The target was a polyhydroxyalkanoic acid system family protein from Candidatus Accumulibacter.

Target sequence, possibly one domain of the protein: MSEIIIRRRHDKSLAEARTAAEHMAGELQEEFGLDYAWDGNRMRFKRPGVTGELTLDEKEVSLSIRLGLLLFAVKPAIERAAHRYFDENFPV

Starting nanobody, numbered sequentially along the chain: QVQLVESGGGSAQPGGSLRLSCAVSGSISNIISVGWFRQAPGKQRELVARILPRTDSTNYADSVKGRFTISRDNGWNTVYLQSNSLKPEDSAVYYCNVRRRGANGLGADDYWGQGTQVTVSS

Predicted starting complex, target first:
């Protein structure tokens, strides 16, 4: 089981942060086929072999992605893309 | 595969406007996003505006929200950035970007134009 964890502080309002998170989720969905759904201030991602969670509060955004053993070889690519989308949607 | 040509850059006074255009040619299948990035001297390239073709949803950098508008024609042959209320901080080379899904359905390829300079005087 491999895990990717990314945390960033943000200076957005919670509403703005939620909008940025939805844009990021849409980009991940288009690139990797990860479906997402909100559960309160938490967003859950899934596809076969991948689960993930994004959590928001007023100061921080966190992303956790768990990869099954069959997807271990692609972990560096997913991690690079997750960081890229974080940098693009939650700059600084 | 995908060729991008930016135009419409130039000089502006503070408070002025410029309309940037990006001519898109080549294979446009499997597009994740189309957008504009910019890079000022000594800084990293940053996202300015992005649109997702499948949903037509748009995203803007906080620094340009309310001032810049991304748009496109119906066939995605041209993508535009209407840049209003320009500030000296907007001075940069602006790049058109197309991001396509990779051949195996994982990862992405970025295509970039050559860039167009926008200069807003102090």
């Amino acid at each position: 089981m491999s895990e990717i964890i990314i945390r960033r502080r943000h200076d957005k309002s919670l509403a703005e942060a939620r909008t940025a998170a939805e844009h990021m989720a849409g980009e991940l969905q288009e690139e990797f086929g990860l479906d997402y759904a909100w559960d309160g201030n938490r967003m859950r991602f899934k596809r076969p072999g991948v689960t993930g969670e994004l959590t928001l509060d007023e100061k921080e955004v966190s992303l956790s992605i768990r990869l099954g053993l069959l997807l271990f070889a692609v972990k560096p690519a997913i991690e690079r893309a997750a960081h890229r989308y974080f940098d693009e949607n939650f700059p600084v | 595969q995908v060729q991008l040509v930016e135009s419409g850059g130039g000089s502006a006074q503070p408070g002025g406007s410029l309309r940037l255009s990006c001519a898109v040619s080549g294979s446009i299948s499997n597009i994740i996003s189309v957008g504009w990035f910019r890079q000022a001297p000594g800084k990293q390239r940053e996202l300015v505006a992005r649109i997702l073709p499948r949903t037509d949803s748009t995203n803007y950098a906080d620094s340009v929200k309310g001032r810049f508008t991304i748009s496109r024609d119906n066939g995605w042959n041209t993508v535009y950035l209407q840049s209003n209320s320009l500030k000296p901080e907007d001075s940069a080379v602006y790049y058109c970007n197309v991001r396509r899904r990779g051949a195996n359905g994982l990862g992405a390829d970025d295509y970039w134009g050559q860039g167009t300079q926008v200069t807003v005087s102090s």

All structures and binding effects described here came from computation, not from measurement.

## Mutant 1: R54P/N59R/A108G

The nanobody mutations R54P/N59R/A108G were predicted to be severely damaging. In the starting binder's CDR2, R54 formed a salt bridge with target E30, while N59 lay against target H23 and hydrogen-bonded to target N89. In CDR3, A108 rested on target E31 and hydrogen-bonded to it through the backbone. The mutant could not be placed reliably on the target, and no single mutation could be blamed.

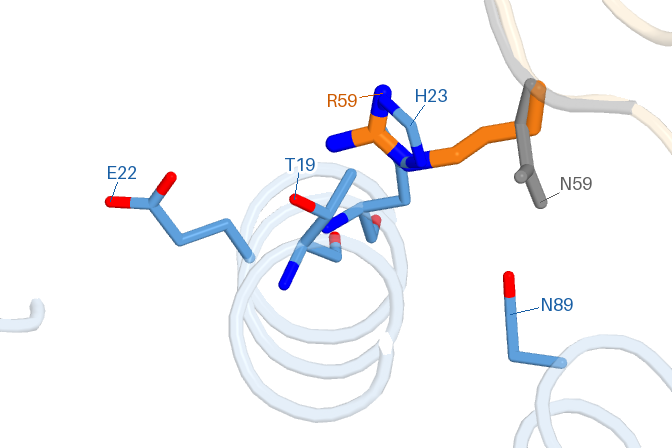
N59R overlaid on the starting pose near target T19, E22, H23 and N89, with the old side chain gray, the new one orange and target residues blue. Only one of the repeated predictions is pictured each time, with dashes for its possible hydrogen bonds; only those that persist from model to model count as bonds in the text.

## Mutant 2: D110L

D110L, in CDR3, was predicted to be very harmful. The aspartate had only grazed target R84, yet with leucine no credible complex emerged. So light a contact did not explain the size of the loss, though a negative charge near that arginine may have mattered even without close pairing.

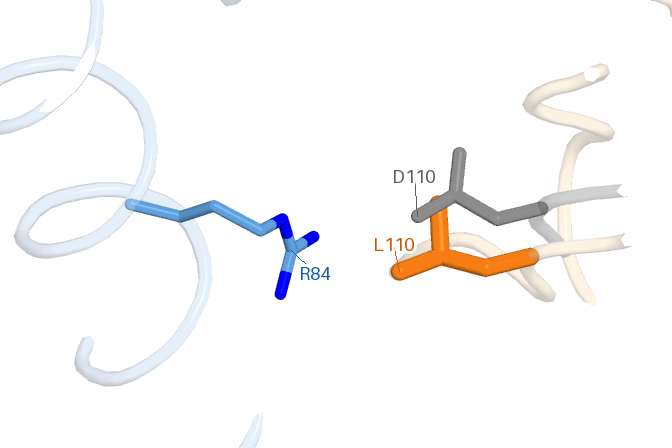
The binder's D110L mutation beside target R84.

## Mutant 3: I32S/L52K/G107D

Together, I32S/L52K/G107D were predicted to be highly damaging, and the starting design remained the parent sequence. Binder I32 in CDR1 had leaned on target E30 and E31, binder L52 in CDR2 had covered target G26, and binder G107 in CDR3 had brushed target E31 and F32. The mutant had no dependable binding geometry. Lost hydrophobic packing or a new acid near target E31 could each have contributed.

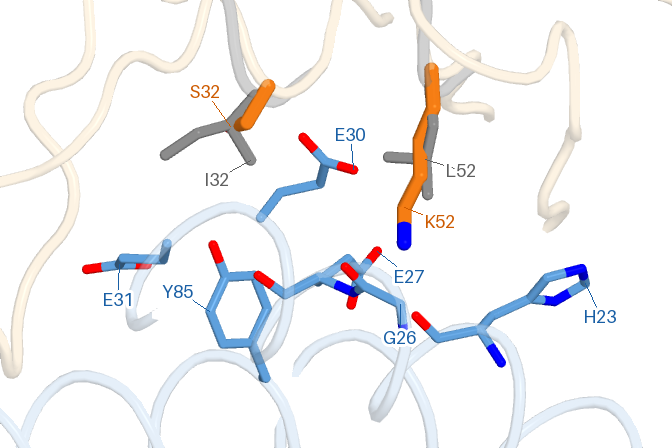
L52K and I32S overlaid on the parent pose, with target H23, G26, E27, E30, E31 and Y85.

## Mutant 4: R101K

The conservative CDR3 mutation R101K was predicted to be advantageous, and this mutant became the parent sequence. Arginine had donated a hydrogen bond to the backbone of target E30, whereas lysine made only glancing contact with that residue. The contacts did not explain the gain, but they suggested that the bond was dispensable when a positive charge remained near this acidic patch.

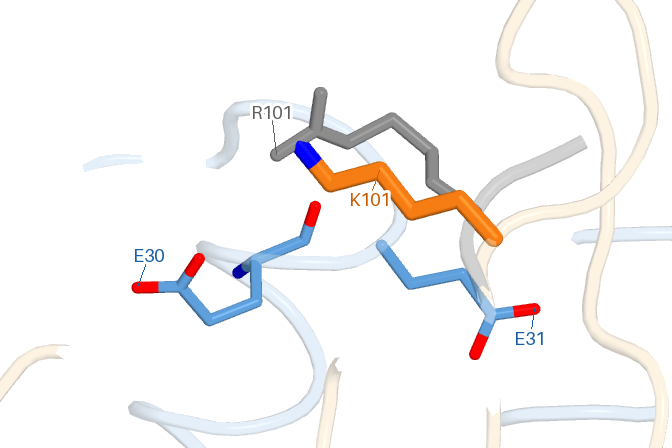
R101K next to target E30 and E31.

## Mutant 5: R54Y/T58S/G107S

On the new parent sequence, R54Y/T58S/G107S was predicted to be very harmful. Binder R54 had lain along target E30 in a salt bridge and hydrogen-bonded to target Q29. Binder T58 had only skimmed target H23, as binder G107 had target E31 and F32. No reliable complex was found for the mutant. Tyrosine could not replace the charge pairing, a plausible cause, although either serine might also have hurt.

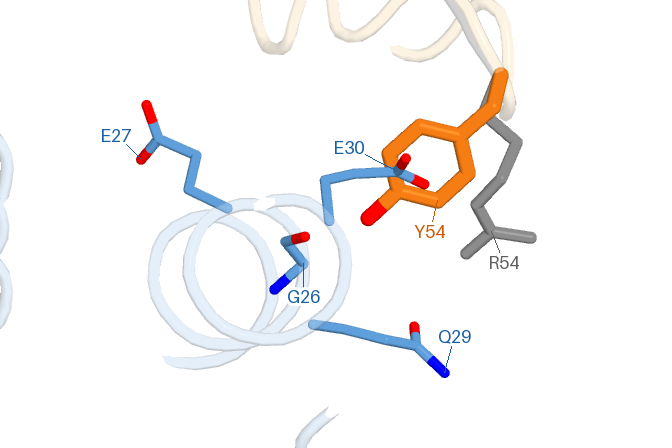
R54Y superimposed on the parent pose near target G26, E27, Q29 and E30.

## Mutant 6: A108H

A108H was predicted to be harmful and was not kept. Histidine preserved this CDR3 position's backbone hydrogen bond to target E31. It also hydrogen-bonded to target E31, R84 and Y85, and pressed against those residues and target A81.

Elsewhere, binder D110 gained a salt bridge to target R84, but packing was lost between binder L52 and target E27 and between binder R99 and target R84. The bulky ring may have won its contacts at its neighbours' expense.

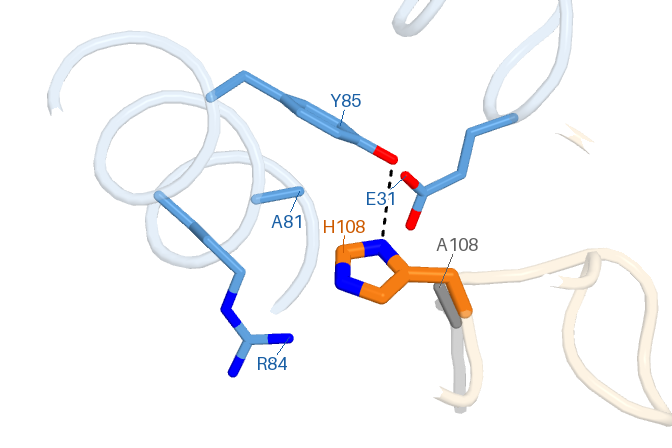
A108H among target E31, A81, R84 and Y85.

## Mutant 7: K101Y

K101Y was predicted to be severely damaging. Although the lysine had scarcely reached target E30, the tyrosine mutant had no convincing placement on the target. Since both arginine and lysine had supported a complex, this CDR3 position probably benefited from a flexible, positive side chain near the target's glutamates.

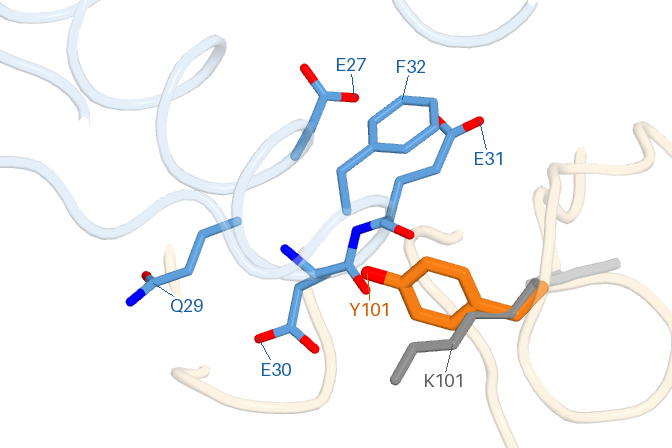
K101Y laid onto the parent pose, with target E27, Q29, E30, E31 and F32.

## Mutant 8: G102L/N104T/A108S

The CDR3 combination G102L/N104T/A108S was predicted to be helpful, and all three mutations joined R101K in the parent sequence. Binder positions 102 and 104 had no lasting contact with the target before or after. S108 retained the backbone hydrogen bond to target E31, settled against that residue and added hydrogen bonds to target E31 and R84.

A small hydroxyl group seemed well suited to these charged neighbours. Still, serine was not tested alone, and the other mutations may have influenced the loop's shape.

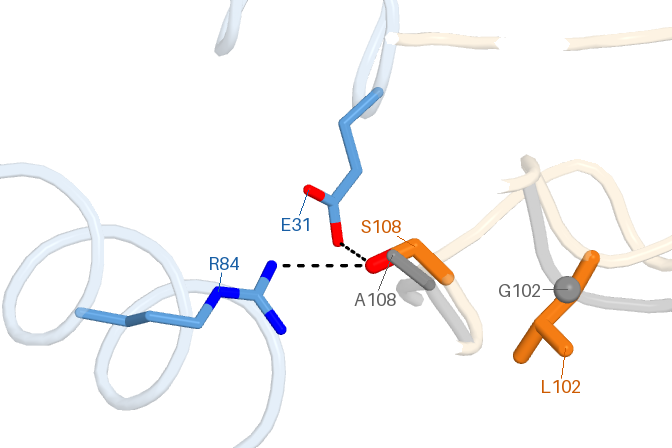
A108S and G102L, shown with target E31 and R84.

## Mutant 9: S108I

S108I was predicted to be highly damaging. Isoleucine lay against target E31 and R84 but made none of serine's hydrogen bonds, not even the one through the backbone. Binder L106 picked up contact with target A77, while binder R99 stopped packing against target R84. A branched, nonpolar side chain probably kept the loop from sitting as it had with alanine or serine.

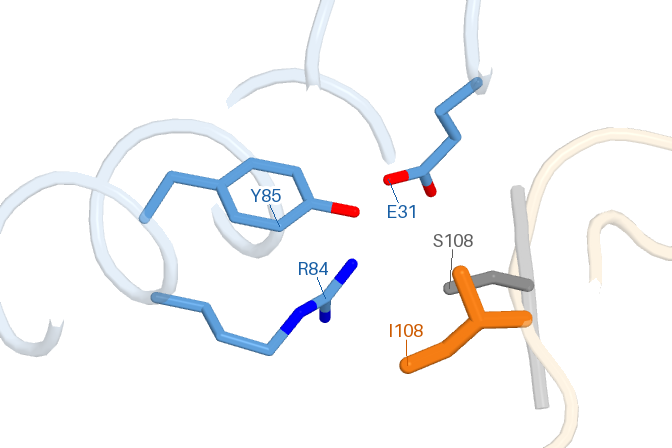
S108I facing target E31, R84 and Y85.

## Mutant 10: S57T

In CDR2, S57T was predicted to be advantageous, and it was carried into the parent sequence. Serine had hydrogen-bonded to target H23, whereas threonine made no persistent target contact. That histidine instead gained a hydrogen bond with binder N59 and lost its packing with binder L52. The benefit may therefore have been indirect, arising from a rearrangement of the loop around the histidine.

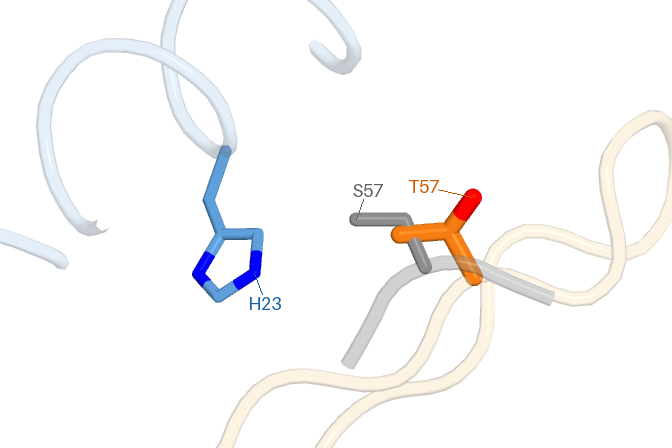
S57T beside target H23.

## Mutant 11: R50K/R99Q/G107S

R50K/R99Q/G107S was predicted to be very harmful. In CDR2, R50 had formed salt bridges with target E27 and E88. In CDR3, R99 had also paired with target E88 while lying against target R84 and Y85, and binder G107 had lightly touched target E31 and F32. The mutant yielded no trustworthy complex. Shortening one basic side chain and neutralizing another plausibly undermined the pairing with target E88, but the three effects could not be separated.

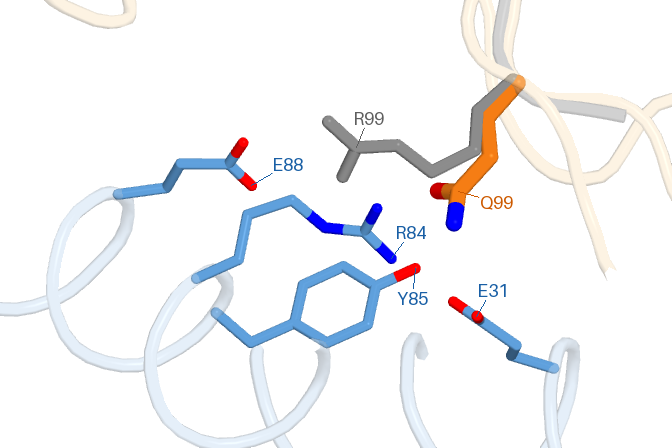
R99Q overlaid on the parent pose near target E31, R84, Y85 and E88.

## Mutant 12: G107T

By itself, G107T was predicted to be severely damaging. Glycine's faint contact with target E31 and F32 gave way to no stable contact at all, although binder K101 gained a hydrogen bond to the backbone of target E31. Direct contacts explained little here. Glycine allows backbone angles that other residues resist, and CDR3 may have depended on that freedom.

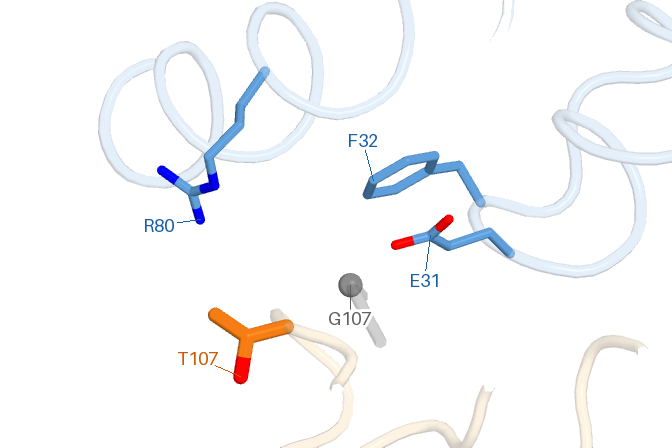
G107T with target E31, F32 and R80.

## Mutant 13: G107Y

G107Y was likewise predicted to be very harmful. Tyrosine reached target A77, and binder K101 again bonded to the backbone of target E31, but these additions did not make up for losing glycine. Large losses with two such different side chains pointed to a need for glycine's flexibility or small size. That need might also have contributed to the earlier results with G107D and G107S.

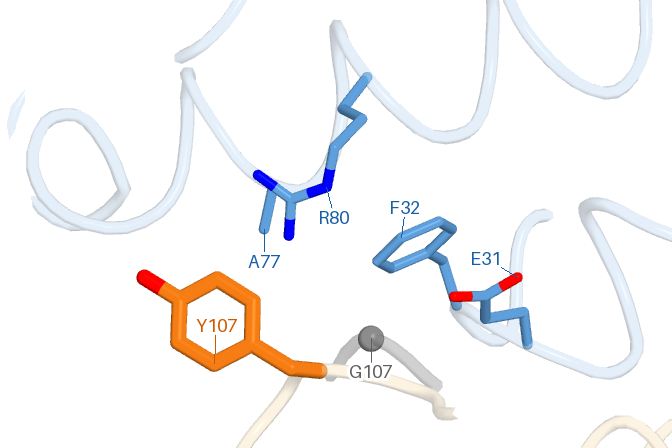
G107Y near target E31, F32, A77 and R80.

## Mutant 14: I32V/L106I/S108V

The triple mutant I32V/L106I/S108V was predicted to be highly damaging. Binder position 32 shifted its packing from target E31 to E30, while binder I106 kept leucine's hydrophobic contacts with target F32 and V74. Binder V108 still touched target E31 but lost serine's hydrogen bonds, much as isoleucine had.

The binder also lost N59's hydrogen bond to target H23, along with R99's packing and D110's salt bridge at target R84. Its framework D62 came close to the similarly charged target D11. S108V was a reasonable suspect, though it was not isolated.

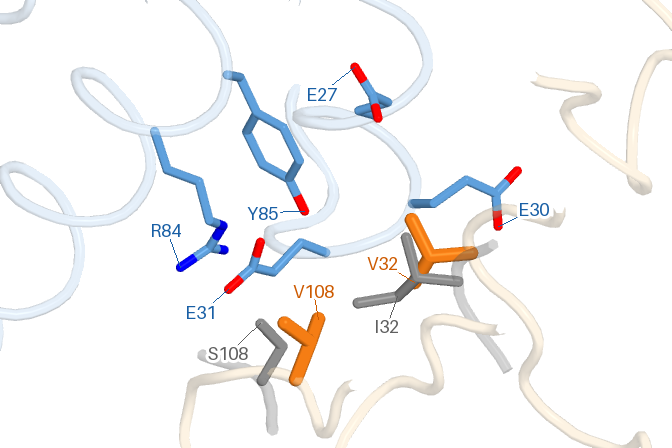
I32V and S108V with target E27, E30, E31, R84 and Y85.

## Mutant 15: N59H

N59H was predicted to be tolerated, with essentially no change, so the parent sequence kept its asparagine. That CDR2 residue had hydrogen-bonded to target H23 and N89. Histidine gave up those bonds, stayed against target H23 and gained packing and a hydrogen bond with target E27. One set of polar contacts apparently compensated for the other.

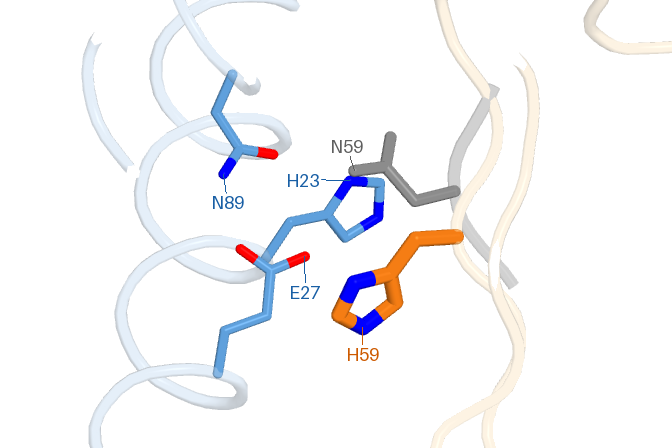
N59H among target H23, E27 and N89.

## Mutant 16: R99M

R99M was predicted to be severely harmful. Methionine offered a long side chain and removed a positive charge close to target R84, yet the mutant could not be positioned with any certainty. Arginine's salt bridge to target E88, together with its fit against target R84 and Y85, probably outweighed the nearby repulsion.

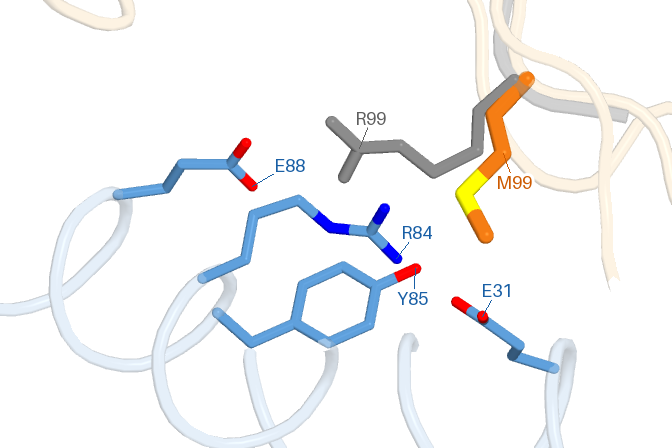
R99M superimposed on the parent pose beside target E31, R84, Y85 and E88.

## Mutant 17: R54V

The CDR2 mutation R54V was predicted to be very damaging. Valine still rested against target E30, but the salt bridge was gone, with no other contact changes noted. This suggested that arginine's charge pairing mattered and that packing against the glutamate was not enough.

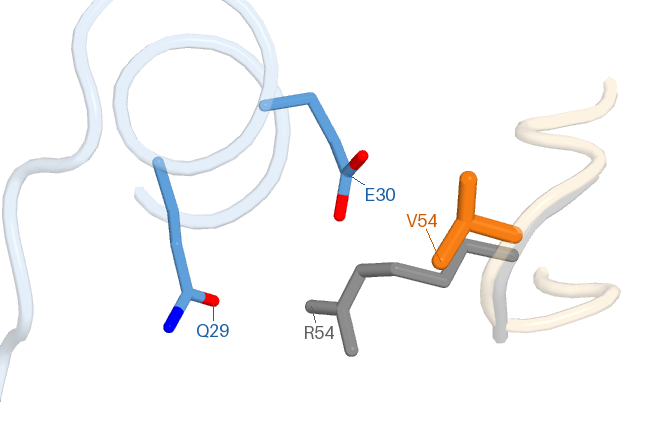
R54V next to target Q29 and E30.

## Mutant 18: I32S/L52T/R99K

Combining I32S/L52T/R99K was predicted to be highly harmful, and no reliable bound structure emerged. Binder I32 and L52 had packed against target E31 and E27, respectively, and their smaller, polar replacements offered less surface for that role. Lysine kept the charge at binder position 99 but may have lacked arginine's reach toward target E88. Any of the three could have been responsible.

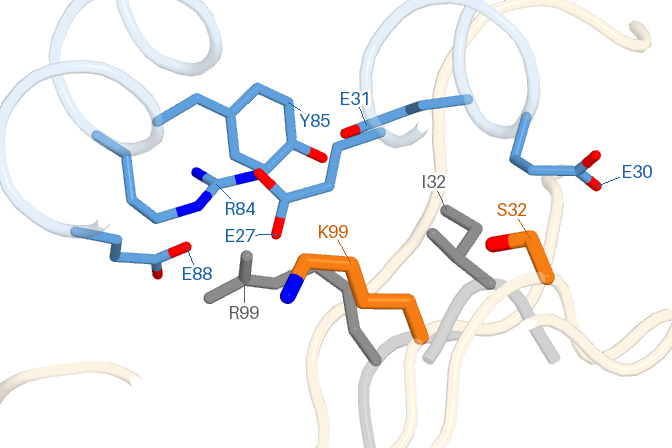
R99K and I32S with target E27, E30, E31, R84, Y85 and E88.

## Mutant 19: D110R

The charge reversal D110R was predicted to be severely damaging. In the parent sequence, this CDR3 aspartate formed a salt bridge with target R84, whereas the mutant gave no credible complex. Arginine presumably turned attraction into repulsion. Together with D110L, the result argued for a negative charge here.

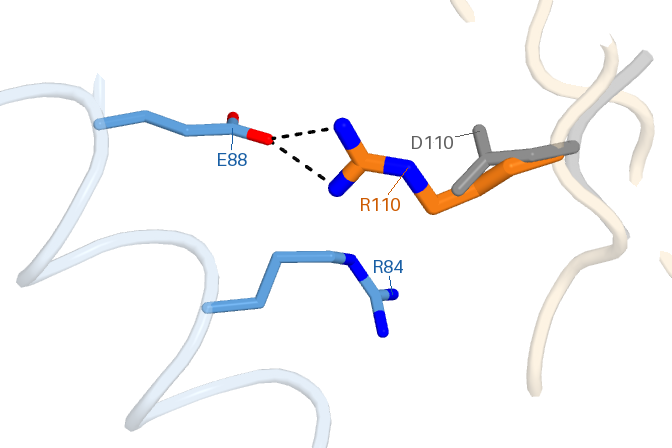
D110R near target R84 and E88.

## The resulting design

The best design was mutant 10, which carried S57T/R101K/G102L/N104T/A108S. Relative to the start, these mutations together were predicted to be strongly advantageous, and the interface was modelled with confidence.

Final sequence: QVQLVESGGGSAQPGGSLRLSCAVSGSISNIISVGWFRQAPGKQRELVARILPRTDTTNYADSVKGRFTISRDNGWNTVYLQSNSLKPEDSAVYYCNVRRKLATGLGSDDYWGQGTQVTVSS

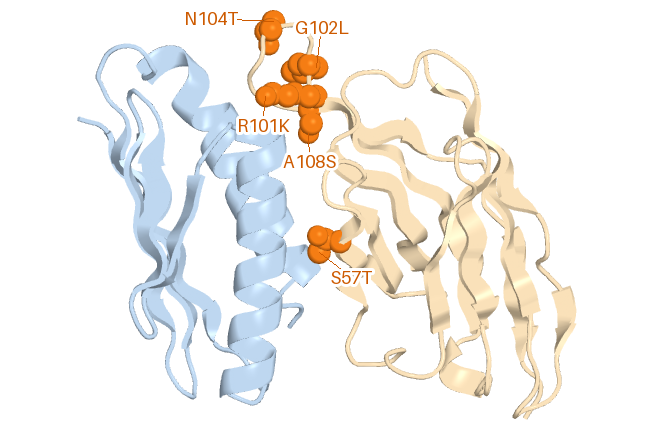
The whole final complex, with the target pale blue, the binder pale orange and side chains that differ from the start as orange spheres.

## What the predictions favored

Above all, the predictions favored matching the charges on the target's helices. Binder R54 paired with target E30, binder R99 with target E88 and binder D110 with target R84, and single mutations at each were predicted to be very harmful. Binder R50 bridged target E27 and E88, though it was never changed alone. At binder position 101, lysine was preferred to arginine and greatly preferred to tyrosine.

Around those charges, the favored binder kept hydrophobic side chains: I32 against target E31, L52 against target E27, framework F37 and L47 against target E88, and L106 against target F32 and V74. Their individual contributions were not isolated. Near target H23, the predictions preferred threonine to serine at binder position 57 and accepted either asparagine or histidine at 59.

Beside target E31, the models favored small CDR3 residues: glycine at 107 and, in the best design, serine at 108 with its backbone hydrogen bond intact. The changes they argued against were neutralizing or reversing the paired charges, adding a side chain at 107, and placing a bulky or branched residue at 108, even when it made new contacts.